Researcher: A patch that mixes charged helices with loops rich in proline and tyrosine needs a partner that covers nonpolar surface while satisfying the polar groups beside it. Here it belongs to a bacterial eRF1 domain-containing protein, and the partner is a 64-residue minibinder.

Target: MKLLNHAQINELAKFKSQKHFITSAYLDTNKSHQTYKEIKLRLKNLLNRARTKLGELNLSKEKKESLQEDLSQIEKYLHRNLSSYHHPGLAIFSCARENFWEEFNLPEPPRNRIIFDRNAYVRHLSAILDEHKRIGTLVLDRKEAKLYQVFMDDIKLIEEIRGEVPPKVREGGWEGYESKRIERHIETHLHDYFKICAQKTFNLFQKNQFEWFFLGCKEEYLPIIKEHLHPYLLQRFKGQIKATPNDNEDKTFEEIKNLEKELKEKEKEQLVKQLIAEIQKDGLAITGLDSTLDYLNRSAVQSLLVTRYYSQPGYFCPKCHFLYASYTTCPGCQIPTQPVLDVIDEAIEMALDKNCEVKHINPPTQLQNYGHIGAFLRFKP

Starting binder: MILDAEFRNGYNFYLMRDPDDGSYYFYVQEVDSDNGFRPFRVNIPEIDDDLFDDFVDAFAKAVS

Predicted structure:
Amino acid sequence: MKLLNHAQINELAKFKSQKHFITSAYLDTNKSHQTYKEIKLRLKNLLNRARTKLGELNLSKEKKESLQEDLSQIEKYLHRNLSSYHHPGLAIFSCARENFWEEFNLPEPPRNRIIFDRNAYVRHLSAILDEHKRIGTLVLDRKEAKLYQVFMDDIKLIEEIRGEVPPKVREGGWEGYESKRIERHIETHLHDYFKICAQKTFNLFQKNQFEWFFLGCKEEYLPIIKEHLHPYLLQRFKGQIKATPNDNEDKTFEEIKNLEKELKEKEKEQLVKQLIAEIQKDGLAITGLDSTLDYLNRSAVQSLLVTRYYSQPGYFCPKCHFLYASYTTCPGCQIPTQPVLDVIDEAIEMALDKNCEVKHINPPTQLQNYGHIGAFLRFKP
Amino acid sequence: MILDAEFRNGYNFYLMRDPDDGSYYFYVQEVDSDNGFRPFRVNIPEIDDDLFDDFVDAFAKAVS
Repeated sequence: MKLLNHAQINELAKFKSQKHFITSAYLDTNKSHQTYKEIKLRLKNLLNRARTKLGELNLSKEKKESLQEDLSQIEKYLHRNLSSYHHPGLAIFSCARENFWEEFNLPEPPRNRIIFDRNAYVRHLSAILDEHKRIGTLVLDRKEAKLYQVFMDDIKLIEEIRGEVPPKVREGGWEGYESKRIERHIETHLHDYFKICAQKTFNLFQKNQFEWFFLGCKEEYLPIIKEHLHPYLLQRFKGQIKATPNDNEDKTFEEIKNLEKELKEKEKEQLVKQLIAEIQKDGLAITGLDSTLDYLNRSAVQSLLVTRYYSQPGYFCPKCHFLYASYTTCPGCQIPTQPVLDVIDEAIEMALDKNCEVKHINPPTQLQNYGHIGAFLRFKP
Repeated sequence: MILDAEFRNGYNFYLMRDPDDGSYYFYVQEVDSDNGFRPFRVNIPEIDDDLFDDFVDAFAKAVS
């Protein structure tokens, strides 16, 4: 199992064969929104359509044989591994005649796609990396602190800090001035210790510029540590995780990923709410398949929002390359359009080609009531 | 969501799951619309790839 990072994507992009093409497969294995039967059927049909497309390519017999071998190897891999596979997505890159095989677990389900090309098709891997935040996490108690850096599936313990705060004394009787003096001494040590933790965290931020900051501590410590955090860290603070310094790295990583997932879902929910509000005030937004395709064709889309698994047949003009939901004749070119299997897939590819953002929205959201697709616009022509 | 698709005799056939209520259906459209064919759907109670294949065969035979 390989961790997805920019270095691996760059290495993957460098691979070339002088004789053979590369098969790039993006496979939706998400069991939280699909039954296992649905996943199997969609992947079977993906492979069958890839075999048909391969037969239509103008390639030598030797190149076609290598690609067919790729598809066979992918099919065998899925037959052996799919039932026990627990990640939402899988990417495979294969060139069988070169003994090349690379696979990646994906943190979000991709749209199912198989691409045959001279290069590995890495665009969707790059998009996944670009959507993810660098996360700094400080986990602390009175005895120690641990400072982590997280990006995607990569967690690193950057620093451990030892605390020397005297324990709270709740069972002995101290009275009057002596009790208050001891309490003040303990508070001073706690503040000094948390100040060191905050400084170490800011030093990491200066080196690595993480975008989100998480804290793992008891509620009683939260206001104290926040008092010492640099304003730039406070600006990036996104919440608490349920982890303490005694937790192992795997447990801490799980809690970081749970909060990351929650924040990403909340962000996408807010985008949908913003889209609808913008539409209601007649601003730079639209919804519905026909309007979205129209503005996308005109290069007016800034961000495309699509309900995950929304699919629909559609049409393509071979002359102007425009996409349509229902027009069998291109309105601009007055020639017949060609049917496409899934016009949503084509719209996503067109958006990526035009450097639009593409946001996949997990149902349920209000976007369902607006046709499962919409866009923020650069302008209204 | 498209679960399966087939082209036969100038028609596209799809096995679908409705994104709103999760129901399954077949969807049929004509590739060349000169004949005035209206696309339609047929609801089915559960996912059935064999029934889809049978439907495609029967429809293609009927319109040939």

Modeller: Every structure and binding outcome here is a computer prediction, not a measurement. Each step is compared with the parent, the best design so far.

Researcher: Claim: changing binder Pro19 to Leu and Asp21 to Thr makes a better binder. Agree or disagree?

Modeller: Agree, it is predicted to bind better, and becomes the parent. In this binder loop, proline rests against target His372, while leucine also reaches Tyr309 and Tyr310. Covering those rings plausibly helps. Position 21 makes no lasting contact either way, though it could contribute indirectly.

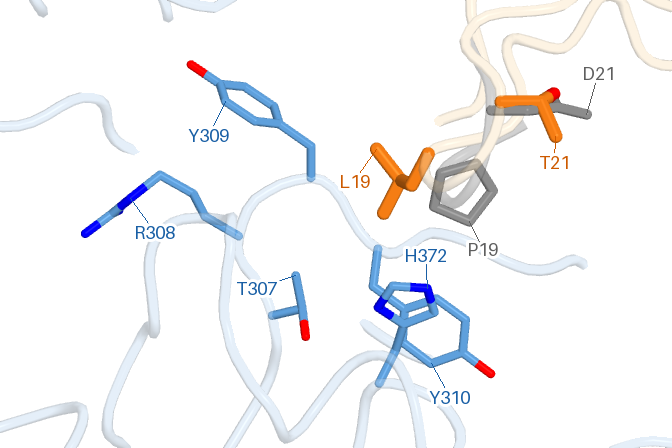
Pro19 to Leu and Asp21 to Thr, with old side chains gray, new ones orange, and target residues including Tyr309, Tyr310 and His372 blue. These views use one predicted model apiece and draw its polar contacts as dashes; the text counts only contacts that most of the models share.

Researcher: If the binder carried Ile2 to Glu, Leu3 to Ala, Asn12 to Gln and Tyr27 to Trp, would binding get stronger?

Modeller: No, it is expected to weaken greatly, with no reliable placement on the target. In the parent's first strand, Ile2 lies against target Ser311, Gln312, Leu341 and Asp342, and Leu3 against Glu38 and Arg42. Glutamate may repel Asp342, and alanine offers less surface. The other two positions only graze the target in the parent.

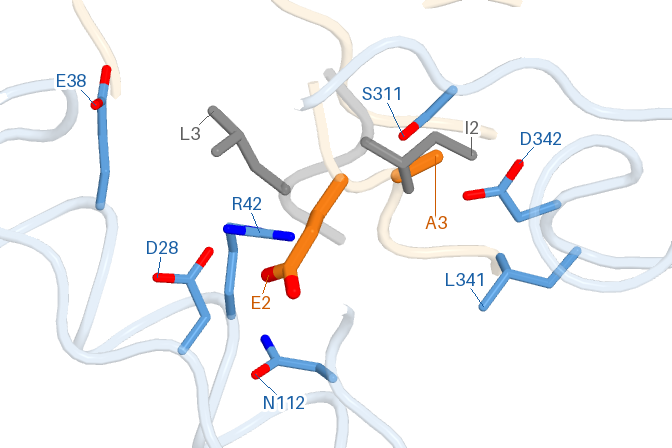
Ile2 to Glu and Leu3 to Ala, overlaid on the parent's pose, with target Glu38, Arg42, Leu341 and Asp342.

Researcher: Quick question: do Leu19 to Pro and Asp20 to Ser improve the binder?

Modeller: No, predicted binding is worse. Proline keeps target Tyr309 but loses Tyr310 and His372. Binder Asp20 hydrogen-bonds to target Gln368 and His372, serine only to Gln368. Either loss could matter, despite a backbone bond gained between binder Met1 and target Tyr309.

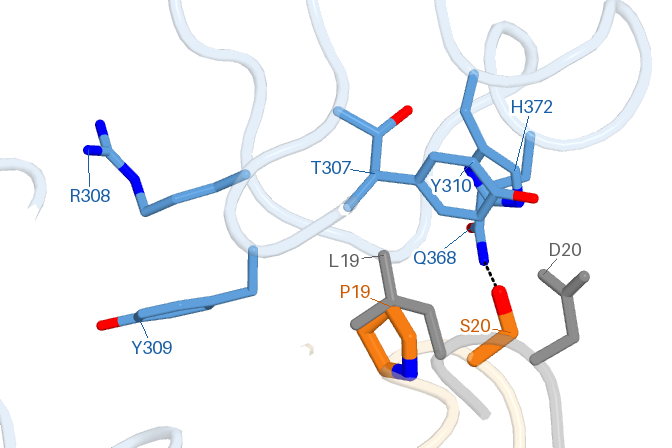
Leu19 to Pro and Asp20 to Ser, with target Tyr309, Tyr310, Gln368 and His372.

Researcher: Claim: the binder with Asn12 to Arg and Gln29 to Leu beats the parent. Agree?

Modeller: Disagree; it is modelled as binding worse. Position 12, in the second strand, still only brushes the target. Leu29, in the third, keeps target Pro313 and adds Pro339, but the binder shifts, pulling its Leu3 off target Glu38 and Arg42. That may outweigh the added contact.

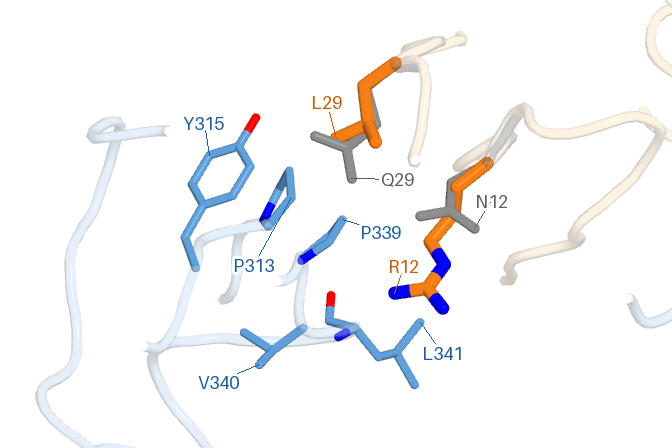
Gln29 to Leu and Asn12 to Arg, with the parent overlaid on the new pose, near target Pro313 and Pro339.

Researcher: Would Leu3 to Phe, Asp4 to Asn, Val31 to Thr and Asp32 to Gln strengthen the binder's hold?

Modeller: No, computed binding falls sharply. The pose changes: Phe3 meets target Asn45 instead of Glu38 and Arg42, and binder Met1 leaves target Arg42 and Tyr309. Asn4 hydrogen-bonds to target Asn45, while loop positions 31 and 32 keep their partners. The ring may fit leucine's place poorly.

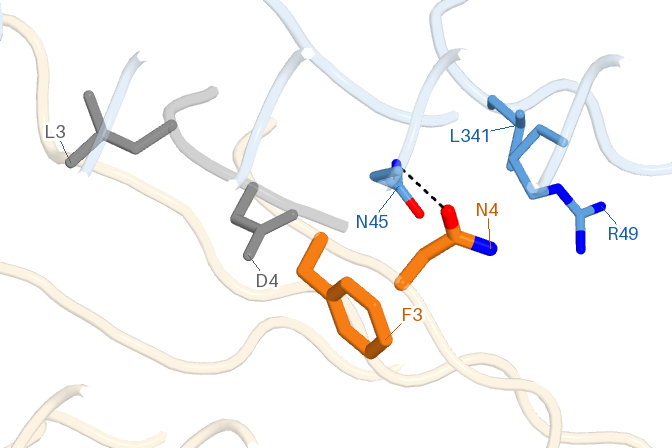
Leu3 to Phe and Asp4 to Asn, with the parent overlaid on the new pose, near target Asn45.

Researcher: Do Asp4 to Glu, Met16 to Pro, Arg17 to Ser and Asp32 to Glu help the binder?

Modeller: No, predicted binding is far worse, and the arrangement is uncertain. The parent's Arg17 forms a salt bridge with target Glu38 and hydrogen-bonds to the His33 backbone. Serine lacks that charge and reach, and proline next door may disrupt the second strand.

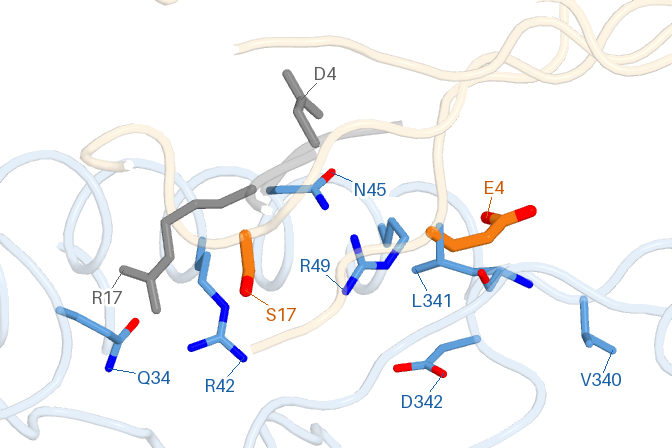
Arg17 to Ser and Asp4 to Glu, overlaid on the parent's pose, with target Gln34, Arg42 and Asn45.

Researcher: Claim: Leu3 to Lys with Asp32 to Glu gives a better binder. Agree or disagree?

Modeller: Disagree; it is expected to bind much worse, and no dependable pose emerges. Binder Asp32 only skims target Thr328, so suspicion falls on position 3. Lysine could pair with target Glu38, but it also puts positive charge beside Arg42, where leucine offers nonpolar contact.

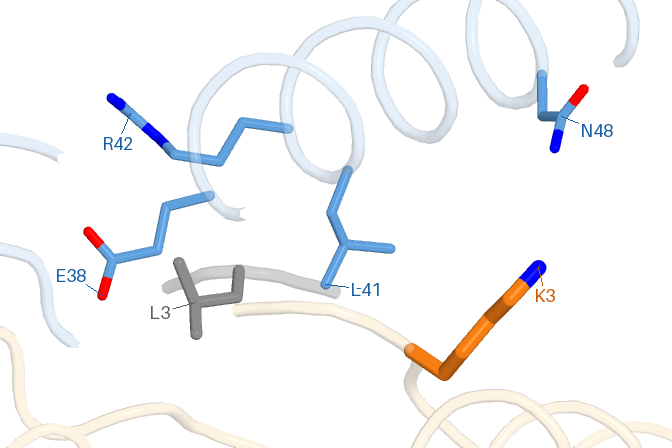
Leu3 to Lys, overlaid on the parent's pose, with target Glu38, Leu41 and Arg42.

Researcher: If the binder carried Leu3 to Phe and Glu30 to Tyr, would it bind more strongly?

Modeller: No, modelled binding weakens greatly, leaving the new contacts unclear. Binder Glu30 hardly reaches target Tyr315, so the likelier problem is a rigid ring replacing leucine against target Glu38 and Arg42.

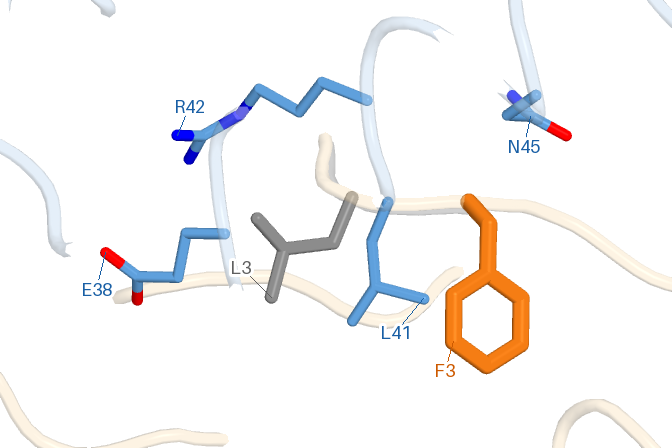
Leu3 to Phe, with target Glu38, Leu41, Arg42 and Asn45.

Researcher: Does pairing Ile2 to Leu with Leu3 to Phe improve the binder?

Modeller: No, predicted binding is far worse, without a trustworthy pose. Both side chains stay hydrophobic, which suggests that shape matters where the parent meets target Leu341, Glu38 and Arg42.

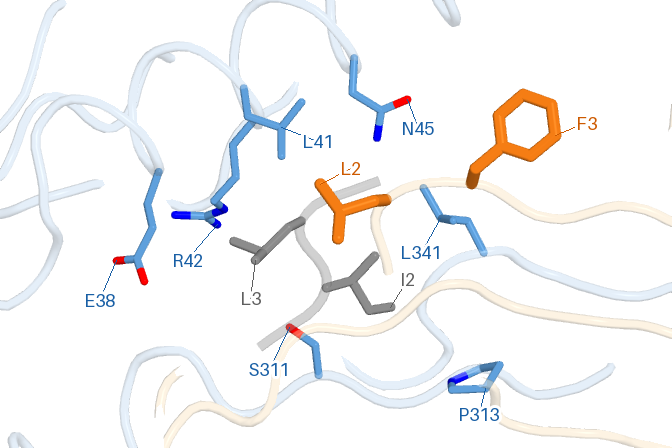
Ile2 to Leu and Leu3 to Phe, overlaid on the parent's pose, with target Glu38, Arg42, Ser311 and Leu341.

Researcher: Claim: Ile2 to Gln, Arg17 to Tyr, Leu19 to Asp and Asp49 to Leu improve on the parent. Agree?

Modeller: Disagree; computed binding drops steeply, and the binder cannot be placed with confidence. Positions 2 and 19 turn polar, while Arg17 and the helix residue Asp49 lose the charges that pair with target Glu38 and Lys44. The blame cannot be apportioned.

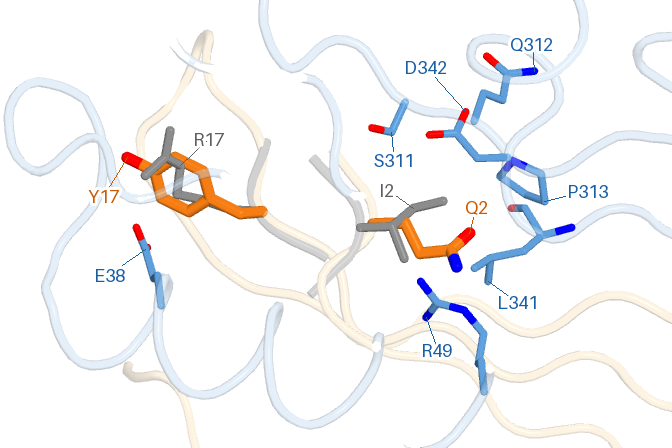
Ile2 to Gln and Arg17 to Tyr, overlaid on the parent's pose, with target Glu38, Ser311 and Leu341.

Researcher: Would the binder hold more tightly with Met1 to Val, Arg17 to Asn, Leu19 to Phe and Gln29 to Trp?

Modeller: No, it is predicted to bind far more weakly, with its position unresolved. Asparagine cannot keep the salt bridge to target Glu38, and valine lacks methionine's reach toward Gln34, Arg42 and Tyr309. The new rings might also crowd target Tyr310 and Pro313.

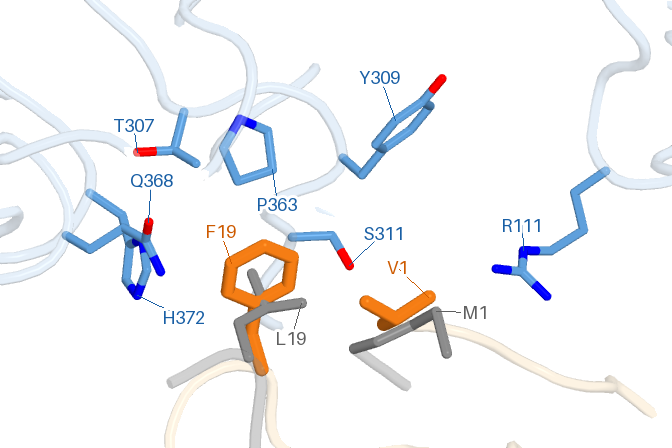
Leu19 to Phe and Met1 to Val, with target Tyr309, Ser311 and His372.

Researcher: Quick question: do Gln29 to Arg and Glu30 to Asp help the binder?

Modeller: Yes, predicted binding goes up, and both substitutions carry forward. Like glutamine, Arg29 lies against target Pro313, but it also meets Tyr315 and hydrogen-bonds to the backbones of Gly314 and Val340. Its long donor side chain probably suits those carbonyls, which the earlier leucine cannot bond to. Binder Asp30 remains peripheral.

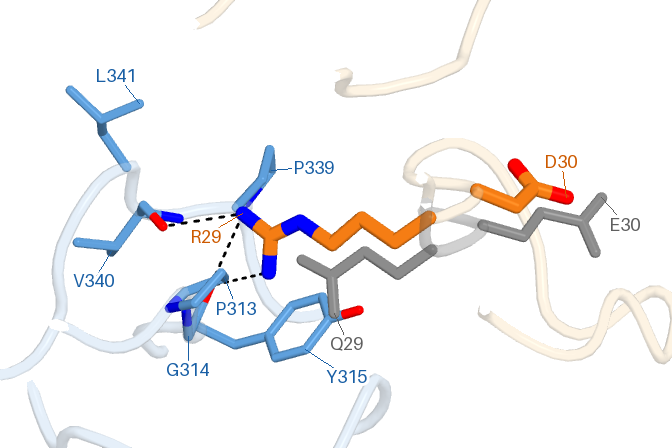
Gln29 to Arg and Glu30 to Asp, with target Pro313, Gly314, Tyr315 and Val340.

Researcher: Claim: Leu19 to Asp with Asp20 to Ser makes a better binder. Agree or disagree?

Modeller: Disagree; modelled binding is much worse. Asp19 gives up leucine's cover of the target rings, merely grazing His33 and Tyr309, and Ser20 loses the bond to target His372. Binder Arg29 also loses its bonds to the target backbone, so the disturbance seems to spread.

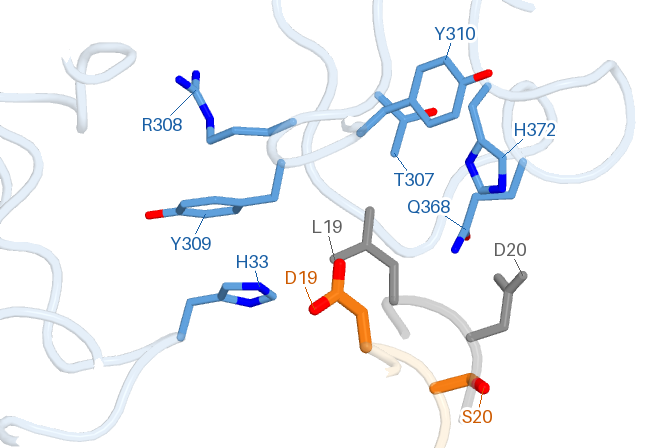
Leu19 to Asp and Asp20 to Ser, with target His33, Tyr309, Tyr310 and His372.

Researcher: If the binder carried Asp4 to His, Phe7 to Glu, Asn35 to Ser and Val42 to Ile, would binding strengthen?

Modeller: Yes, it is expected to strengthen, and all four are kept. His4 retains aspartate's contact with target Leu41 and Asn45 and adds a hydrogen bond to Asn45, as does the backbone of binder Ala5. The other three make no lasting contact before or after. Histidine is a plausible contributor, but Asn4 bonds to the same partner in a losing variant, so that bond guarantees nothing.

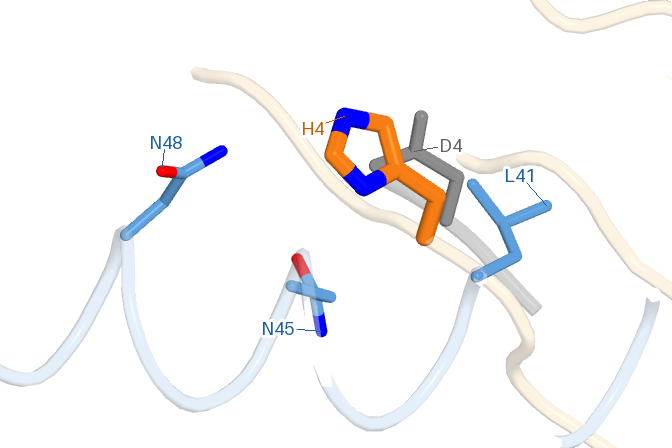
Asp4 to His, with target Leu41, Asn45 and Asn48.

Researcher: Which design comes out best overall?

Modeller: That one, predicted to bind far better than the start: MILHAEERNGYNFYLMRDLDTGSYYFYVRDVDSDSGFRPFRINIPEIDDDLFDDFVDAFAKAVS

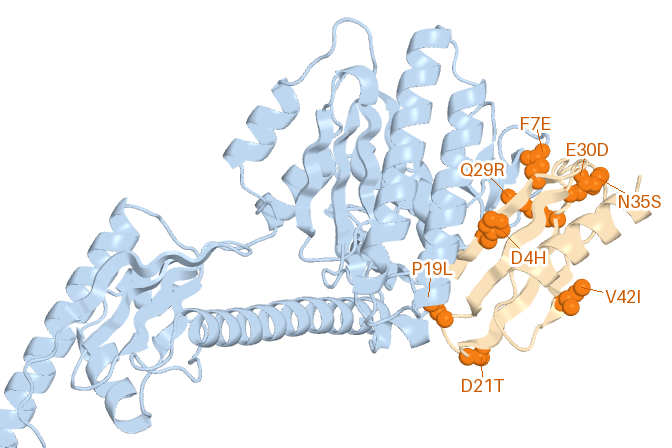
The final complex, target pale blue and binder pale orange, with side chains changed from the start as orange spheres.

Researcher: What does this target want from a binder?

Modeller: The predictions favor aliphatic binder residues: Ile2 by target Ser311 and Asp342, Leu3 against Glu38 and Arg42, and Leu19 over Tyr309, Tyr310 and His372. They favor keeping binder Arg17 and Asp49 opposite target Glu38 and Lys44. For hydrogen bonds, they favor binder Asp20 at target His372, Arg29 at the Gly314 and Val340 backbones, and perhaps His4 at Asn45.

They disfavor variants that shrink, enlarge or charge binder Leu3, replace Ile2 or Arg17, or put aspartate at 19. Since the substitutions always come in groups, each single-position preference remains an inference.